Designing a minibinder against bacterial RdgC

The binder covers a patch of the recombination-associated protein RdgC where loops bearing leucine and proline lie between an acidic helix and strands carrying arginines. All effects on binding described here, like the structures behind them, are inferred by computation and have not been measured.

Target sequence: MFDNALIYRAHSHFPDADQLAQLCGKQRFRACASTEAKRVGWSAVCGDQMVHPVNSQFLVLRFSRQERLLPPAAVKEEVEERAAAREKASGSPLRRAEKQILKEEVYEELLPRALKRTGHFLVAIDIQRGWILVDAASRKKAEEALDLLRLTTGSLKVTPLATRDRATELMTRWLATPAERAEGWELGEACQLESPSGDEGVIKATEVDLESDEIQQHLEGGRICSALAVARTDQLALVLQDDLAFKKIKFDDALIEGAEPSDDDASAFDTEAHLHIPALAAVIEELIGLLGGEVSPVLEEDASTEEQDAA

Starting binder, 67 residues: MEEVLKKLKELYSEEEFKELLKAIYELADEKADEQNNGDDEEGREKLAEEIAKQFIEFHVALREERQ

Backbone model:
Amino acid sequence: MFDNALIYRAHSHFPDADQLAQLCGKQRFRACASTEAKRVGWSAVCGDQMVHPVNSQFLVLRFSRQERLLPPAAVKEEVEERAAAREKASGSPLRRAEKQILKEEVYEELLPRALKRTGHFLVAIDIQRGWILVDAASRKKAEEALDLLRLTTGSLKVTPLATRDRATELMTRWLATPAERAEGWELGEACQLESPSGDEGVIKATEVDLESDEIQQHLEGGRICSALAVARTDQLALVLQDDLAFKKIKFDDALIEGAEPSDDDASAFDTEAHLHIPALAAVIEELIGLLGGEVSPVLEEDASTEEQDAA
Amino acid sequence: MEEVLKKLKELYSEEEFKELLKAIYELADEKADEQNNGDDEEGREKLAEEIAKQFIEFHVALREERQ
Repeated sequence: MFDNALIYRAHSHFPDADQLAQLCGKQRFRACASTEAKRVGWSAVCGDQMVHPVNSQFLVLRFSRQERLLPPAAVKEEVEERAAAREKASGSPLRRAEKQILKEEVYEELLPRALKRTGHFLVAIDIQRGWILVDAASRKKAEEALDLLRLTTGSLKVTPLATRDRATELMTRWLATPAERAEGWELGEACQLESPSGDEGVIKATEVDLESDEIQQHLEGGRICSALAVARTDQLALVLQDDLAFKKIKFDDALIEGAEPSDDDASAFDTEAHLHIPALAAVIEELIGLLGGEVSPVLEEDASTEEQDAA
Repeated sequence: MEEVLKKLKELYSEEEFKELLKAIYELADEKADEQNNGDDEEGREKLAEEIAKQFIEFHVALREERQ
């Protein structure tokens, strides 16, 4: 379901499921045309549905992206082969402008034949909280989906999730001082430790005892935690990042113990979505509370955002 | 991955091979992050191998067309 989560605060009203489905249909994903390097759009979430409602609280969309991949060395070789042939025929080197034109010609000729890679990820709109949850590990890809959503709905003001306290301070405290960990939270077996100055490189620990003396020595040496594997008991495990990305999400089997078995793909998706998405949003909400609560600079600074939108 | 690396070394000079390999692993890292495999070294290696194979196939096809 969600392997990663990037969370955004929405400052706009959300359309209902039927309205959003109609709007998504106007931005439906299709394959790249022969001259297109990249294409984005909405695809069906499950079966023929463009929007999948979860309770009366979440609207689930599926963002699709296709990109053509040109091997750089193959393009370079083709350019060099053609340039060499022209220089041999003319008896003189190509000029800089001629080489640039040739490079563009080769790129345009090869692009339709390039390999295509298609990616999909879910976008969940949490109507009650005013959040948009993006199943992406890259801020760049999440912003592509938000740009498409803005185009789809006509207007969308979003800001990245922000909290009063810094995630790195909470993560460092949870590693260093077990008594500071909130009840119902456990450390996983991975963390990332950085020098505050950035001079001494990055330590990545995986499959290790995070309560070991070795970890404590790094913290005593002044390193801070920029990523931490944590688990909320009987809910899910994830890796919290210093930028409030939530990665490597794994849902606990306890979430499905009371669920009725499902025999078809559409019912299985619906069951999984109804169990996982609300649980993820609730765990994230709890983490935000532990981080001093969400802050919203746009709401606290008044009308300056309206002047930026008008420009 | 060993067989794929041998083919890459046959296609490219040592300098081009190092630059291409860097690009392949950068793409593999990006894809691993999308698949929640960011710290899975084995998964990254498999992704890098698949990307390298696709580049080799494309390049070989271009060469065959020139002949």

Mutations are always in the binder, and each round is compared with the baseline, the best design so far.

Round 1 makes Phe55Met/His59Arg/Arg63Tyr in helix 3. Originally, Phe55 rests on target Pro71, His59 meets target Ala74 and Glu77, and Arg63 pairs with that glutamate. The predicted effect is negative. No reliable pose emerges, so the contacts cannot explain why.

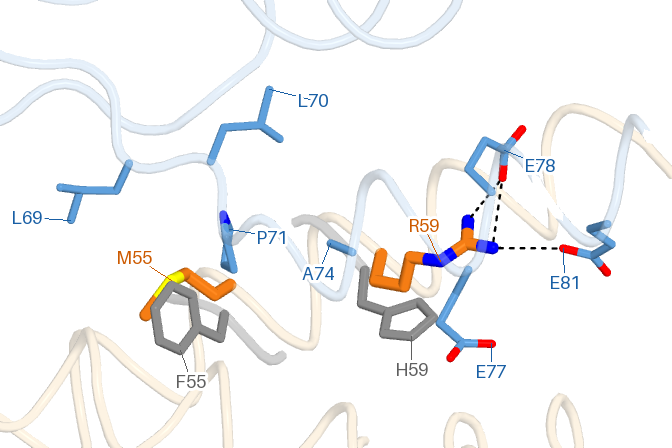
His59Arg and Phe55Met, with old side chains gray, new ones orange and target residues, including Pro71, Ala74 and Glu77, blue. Each close-up shows one of several predicted models, with close polar atoms joined by dashes; the text follows the consensus of the predictions, so the two can differ.

Round 2 tries Lys31Val/Asp39Asn/Phe55Tyr. Lys31 in helix 2 grazes target Arg117, loop residue Asp39 pairs with target Lys248, and Phe55 touches target Pro71. The set is expected to enhance affinity greatly and becomes the baseline. The binder shifts: Tyr55 spans target Leu69 and Pro71, Val31 brushes that leucine, and Asn39 has no steady partner. Binder Leu27 also reaches target Pro71, and binder Tyr12 hydrogen-bonds to target Glu77. Better coverage of the nonpolar loop may explain the gain.

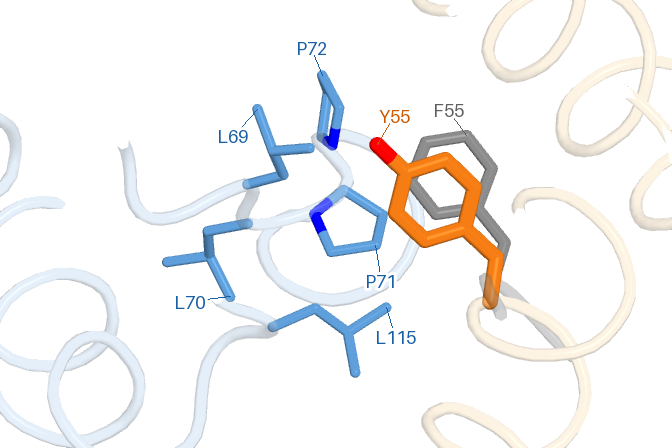
Phe55Tyr beside target Leu69, Pro71 and Leu115.

Round 3 brings Gln35Phe/Gln54Asp/Tyr55Phe. Both glutamines hydrogen-bond to target Arg117, Gln54 also touches target Leu115, and Tyr55 covers target Leu69 and Pro71. The combination is predicted to be advantageous and is carried forward. Phe35 lies along target Arg117, Thr118 and Gly119, Asp54 forms a salt bridge with that arginine, and Phe55 keeps the tyrosine's partners. A ring against the strand and a charge opposite the arginine plausibly both help, though neither is tested alone.

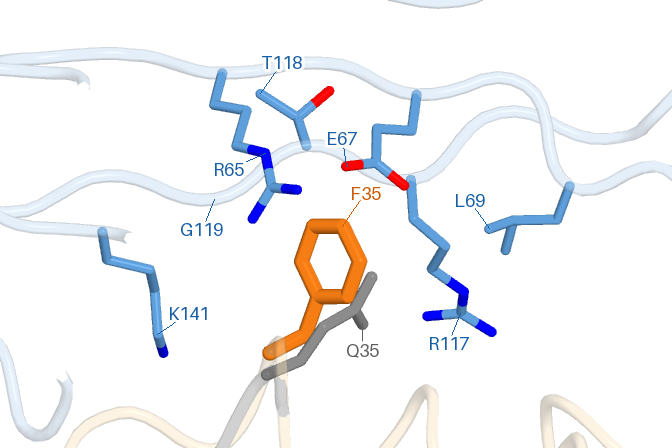
Gln35Phe with target Arg117, Thr118 and Gly119.

Round 4 is Tyr12Leu/Leu27Val/Phe58His. Tyr12 hydrogen-bonds to target Glu77, Leu27 touches target Pro71, and Phe58 nestles among target Leu70, Pro71, Ala74 and Arg113. The predicted effect is strongly negative. In a shifted pose, Leu12 only grazes the glutamate, Val27 meets target Leu69 and Pro71, and His58 sits against target Leu110 and Arg113. The more polar histidine may be a poor substitute in the phenylalanine's niche.

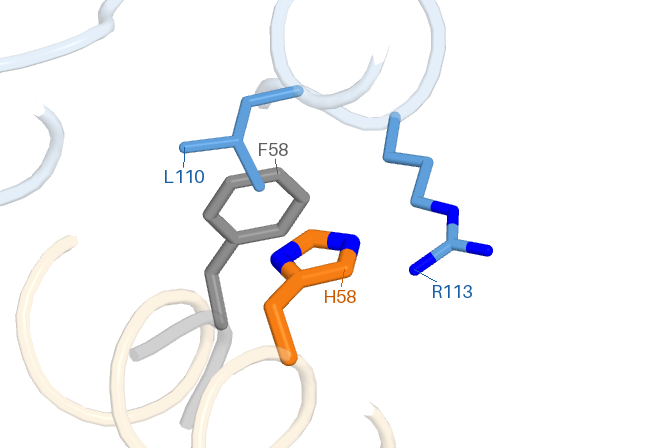
Phe58His near target Leu110 and Arg113, with the old binder laid onto the new pose.

In round 5, Leu27Gln/Asp54Val/Phe55Tyr alters the cover that Leu27 and Phe55 give target Pro71, plus Asp54's link to target Arg117. This is expected to reduce affinity. Gln27 moves to target Pro72, Val54 keeps target Leu115 without the salt bridge, and Tyr55 retains its predecessor's contacts. The lost charge pair and the polar residue at 27 are plausible causes.

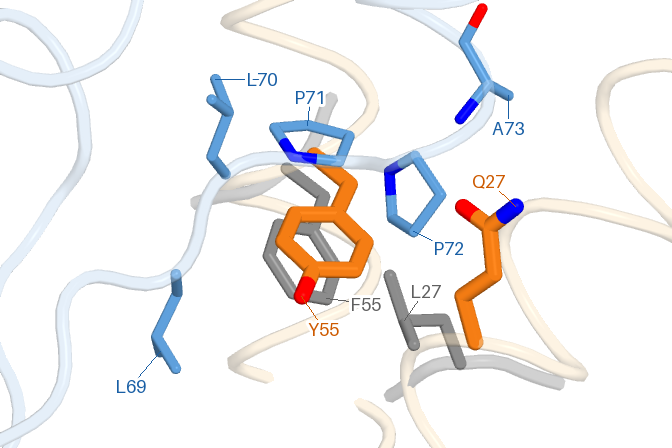
Phe55Tyr and Leu27Gln around target Leu69, Pro71 and Pro72.

Round 6 introduces Tyr12Met/Asp54Leu/Phe58Leu, where the old residues engage target Glu77, Arg117 and the niche beside Leu70, respectively. It is predicted to be very damaging. The binder cannot be placed with confidence, perhaps because polar anchoring and aromatic packing disappear together.

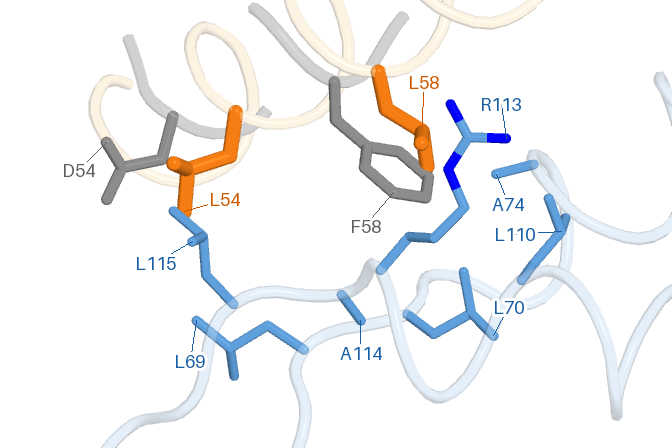
Phe58Leu and Asp54Leu with target Leu70, Arg113 and Leu115.

Round 7 makes Tyr12His/Glu50Arg/Arg63Lys. Tyr12 and Arg63 both engage target Glu77, while Glu50 pairs with target Arg117. The mutations are predicted to be tolerated, with essentially no change, and the baseline stays. His12 preserves the hydrogen bond, Arg50 hardly reaches the arginine, and Lys63 has no lasting contact. The salt bridges from binder positions 50 and 63 therefore seem dispensable.

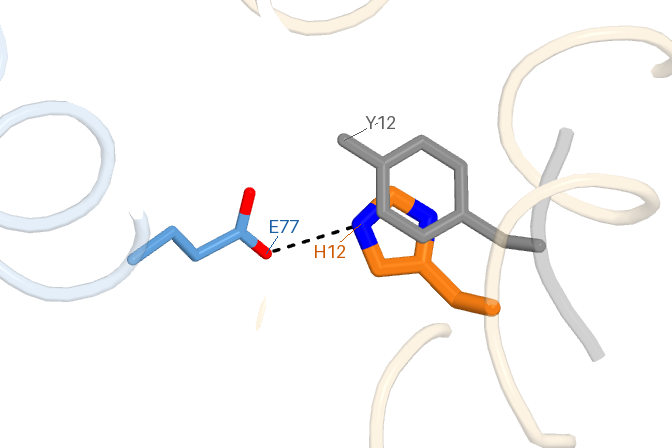
Tyr12His next to target Glu77.

Round 8 tests Glu34His/Glu65Asp/Arg66Lys. Binder Glu34 pairs with target Arg65, binder Glu65 with target Arg113, and binder Arg66 with target Glu77 and Glu78. Here the predicted effect is negative. His34 offers a hydrogen bond in place of its salt bridge, Asp65 keeps its partner, and Lys66 pairs with target Glu78 and Glu81. Binder Leu62 also leaves target Leu110, which may add to the cost of losing the charge at 34.

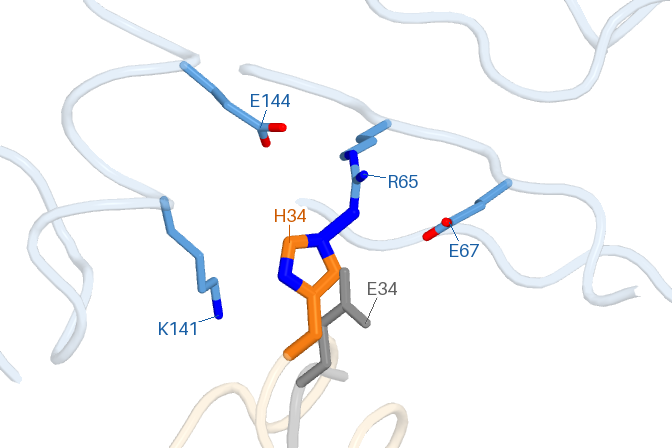
Glu34His among target Arg65, Glu67 and Lys141.

Round 9 is Gly38Ala/Asp54Gly/Arg66Ala. Loop residue Gly38 skims target Asp3 and Asn4, Asp54 pairs with target Arg117, and Arg66 lies along the target's acidic helix. Affinity is expected to fall sharply. No dependable pose results. Removing salt bridges could be responsible, and glycine may also loosen helix 3.

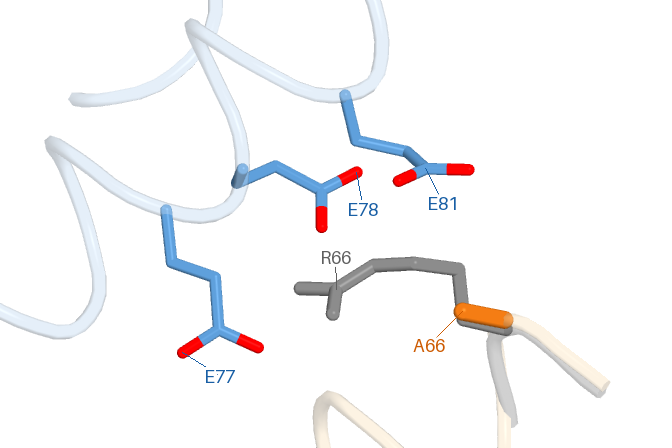
Arg66Ala by target Glu77, Glu78 and Glu81, with the variant laid onto the earlier design's pose.

Round 10 applies Tyr12Arg/Glu50Asp/Phe55Arg to residues that meet target Glu77, Arg117 and the Leu69 and Pro71 surface, respectively. The set is predicted to be severely damaging. The model settles on no convincing arrangement, but a charged arginine facing that nonpolar surface is a reasonable suspect.

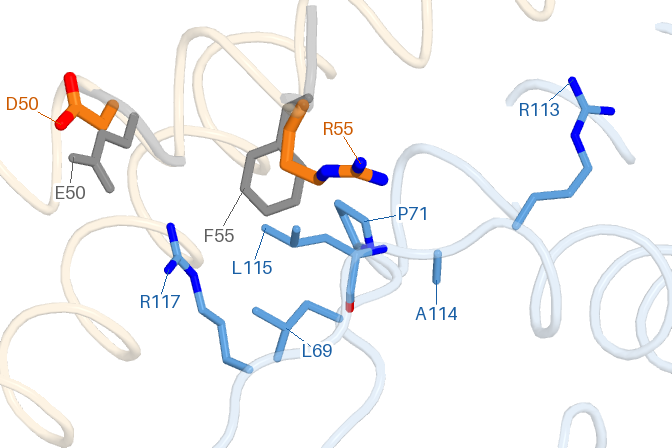
Phe55Arg and Glu50Asp with target Leu69, Pro71 and Arg117.

Round 11 tries Phe35Tyr/Leu62Thr/Glu65Gln. Phe35 lines the strand around target Thr118, Leu62 touches target Leu110, and Glu65 pairs with target Arg113. Reduced affinity is expected. Tyr35 stays on the strand and adds hydrogen bonds to target Arg65 and Glu67, but Thr62 scarcely reaches the leucine and Gln65 trades its salt bridge for a hydrogen bond. Losses at the end of helix 3 may outweigh anything the hydroxyl adds.

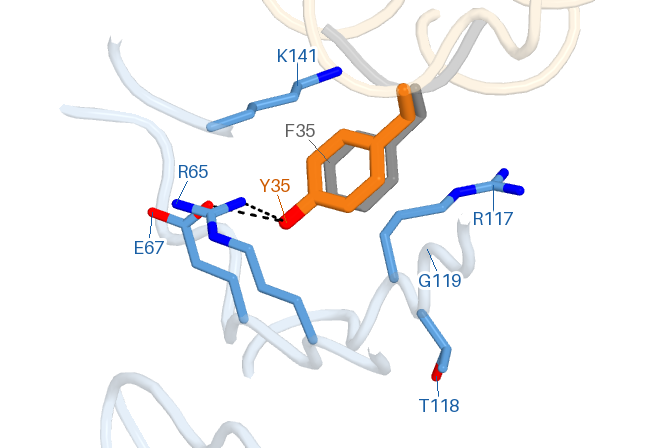
Phe35Tyr with target Arg65, Glu67 and Thr118.

Round 12 makes Phe35Trp/His59Asn/Ala61Glu. Phe35 sits on the same strand, His59 contacts target Ala73 and Ala74, and Ala61 lightly touches target Arg113. A large negative effect is predicted. Trp35 keeps the strand contacts and Glu61 gains a salt bridge to the arginine, yet Asn59 only skims the alanines. Binder Leu27 and Val31 also lose target Pro71 and Leu69, suggesting that a new charge pair cannot make up for looser packing.

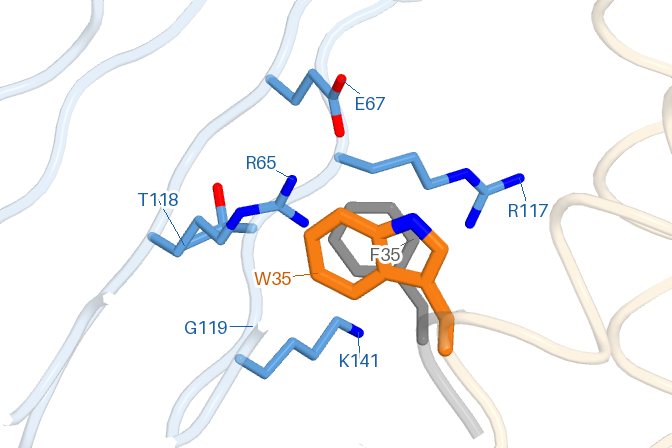
Phe35Trp beside target Arg117, Thr118 and Gly119.

Round 13, Val31Lys/Phe35Gln/Asp54Gln, restores the starting residues where Val31 touches target Leu69 and both Phe35 and Asp54 engage target Arg117. This is expected to reduce affinity greatly. The pose moves, Lys31 and Gln35 make no steady contact, and Gln54 hydrogen-bonds to the arginine. The result supports these positions as a group, without separating their contributions.

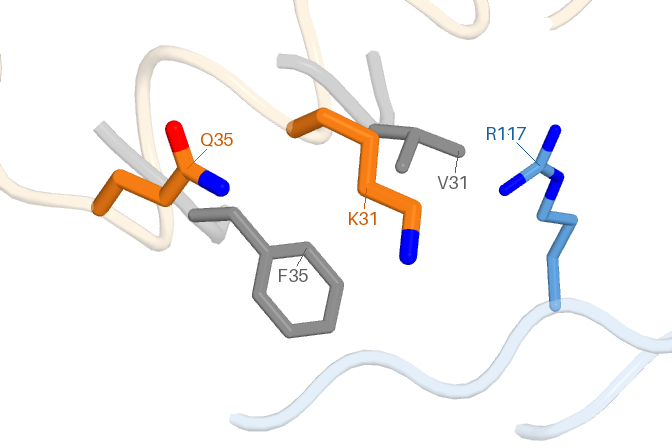
Phe35Gln and Val31Lys near target Arg117, with the old binder laid onto the new pose.

Round 14 brings Val31Phe/Asp54Tyr/Glu65Gln, replacing partners of target Leu69, Arg117 and Arg113, respectively. It is predicted to be damaging. Phe31 reaches target Leu69 and Arg117, Tyr54 hydrogen-bonds to the backbone of target Leu69 and Leu115, and Gln65 hydrogen-bonds to target Arg113. However, the binder shifts, and its Tyr12 and Leu27 lose their former partners. The added bulk may displace it just as salt bridges are removed.

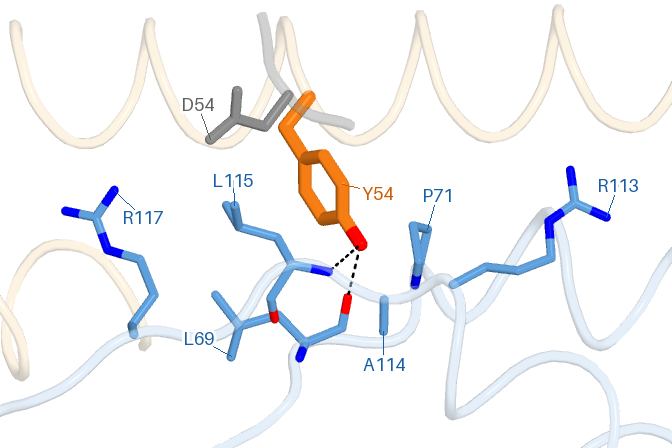
Asp54Tyr among target Leu69, Pro71, Leu115 and Arg117.

Round 15 tests Phe58Leu/Arg63Gly/Arg66Leu. Phe58 fills the niche by target Leu70, and both arginines pair with target Glu77. The predicted effect is heavily negative. With no trustworthy pose, the cause is uncertain, though losing the ring along with the charges facing the acidic helix would fit earlier rounds.

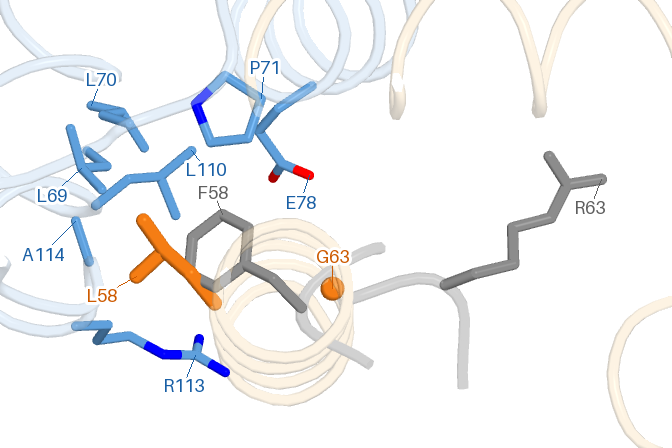
Phe58Leu and Arg63Gly with target Leu70, Pro71 and Glu78, the variant laid onto the earlier design's pose.

Round 16 is Glu34Asp/Asn37Glu/Arg66Leu. Glu34 pairs with target Arg65, Asn37 hydrogen-bonds to the backbone of target Asp135, and Arg66 bridges target Glu77 and Glu78. These mutations are predicted to be highly damaging. Asp34 pairs with target Arg65 and Lys141, Glu37 switches to target His120, and Leu66 lies against target Glu78 and Glu81. Leucine cannot balance those acids, which may explain part of the loss.

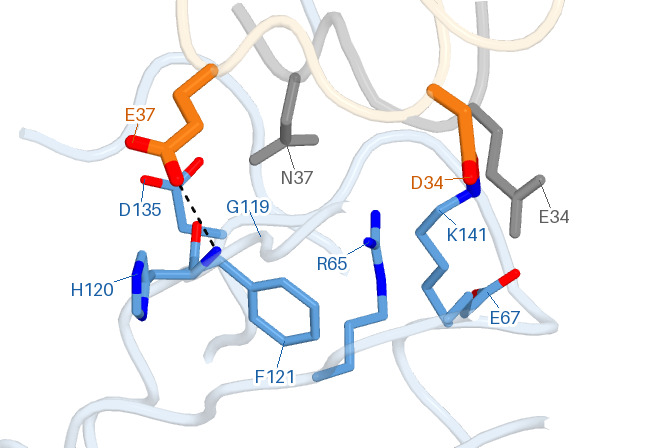
Glu34Asp and Asn37Glu with target Arg65, His120, Asp135 and Lys141.

The best design overall comes from round 3. It carries Lys31Val/Gln35Phe/Asp39Asn/Gln54Asp, has a confidently modelled interface, and is predicted to bind far better than the start.

Final binder: MEEVLKKLKELYSEEEFKELLKAIYELADEVADEFNNGNDEEGREKLAEEIAKDFIEFHVALREERQ

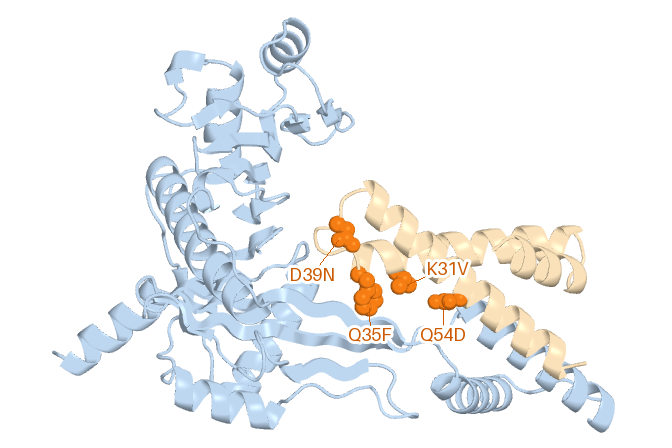
The whole final complex, with the target pale blue, the binder pale orange and side chains that differ from the start as orange spheres.

The predictions favor a nonpolar center over target Leu69 to Pro71, supplied by binder Leu27, Val31, an aromatic residue at 55 and Phe58. Binder Phe35 extends the packing along the strand at target Arg117, and binder Leu62 covers target Leu110. Around this center they favor complementary charges: acids at binder 34, 54 and 65 facing target Arg65, Arg117 and Arg113, and arginine at binder 66 facing the acidic helix. Binder positions 50 and 63 look more permissive, and 12 appears to accept tyrosine or histidine as a hydrogen-bond partner for target Glu77.

Because the mutations come in groups, each assignment remains an inference. Taken together, the predictions argue against putting charged or polar side chains on the nonpolar loop, replacing binder Asp54, Phe58 or Arg66, and adding bulk that wins new contacts at the expense of the existing fit.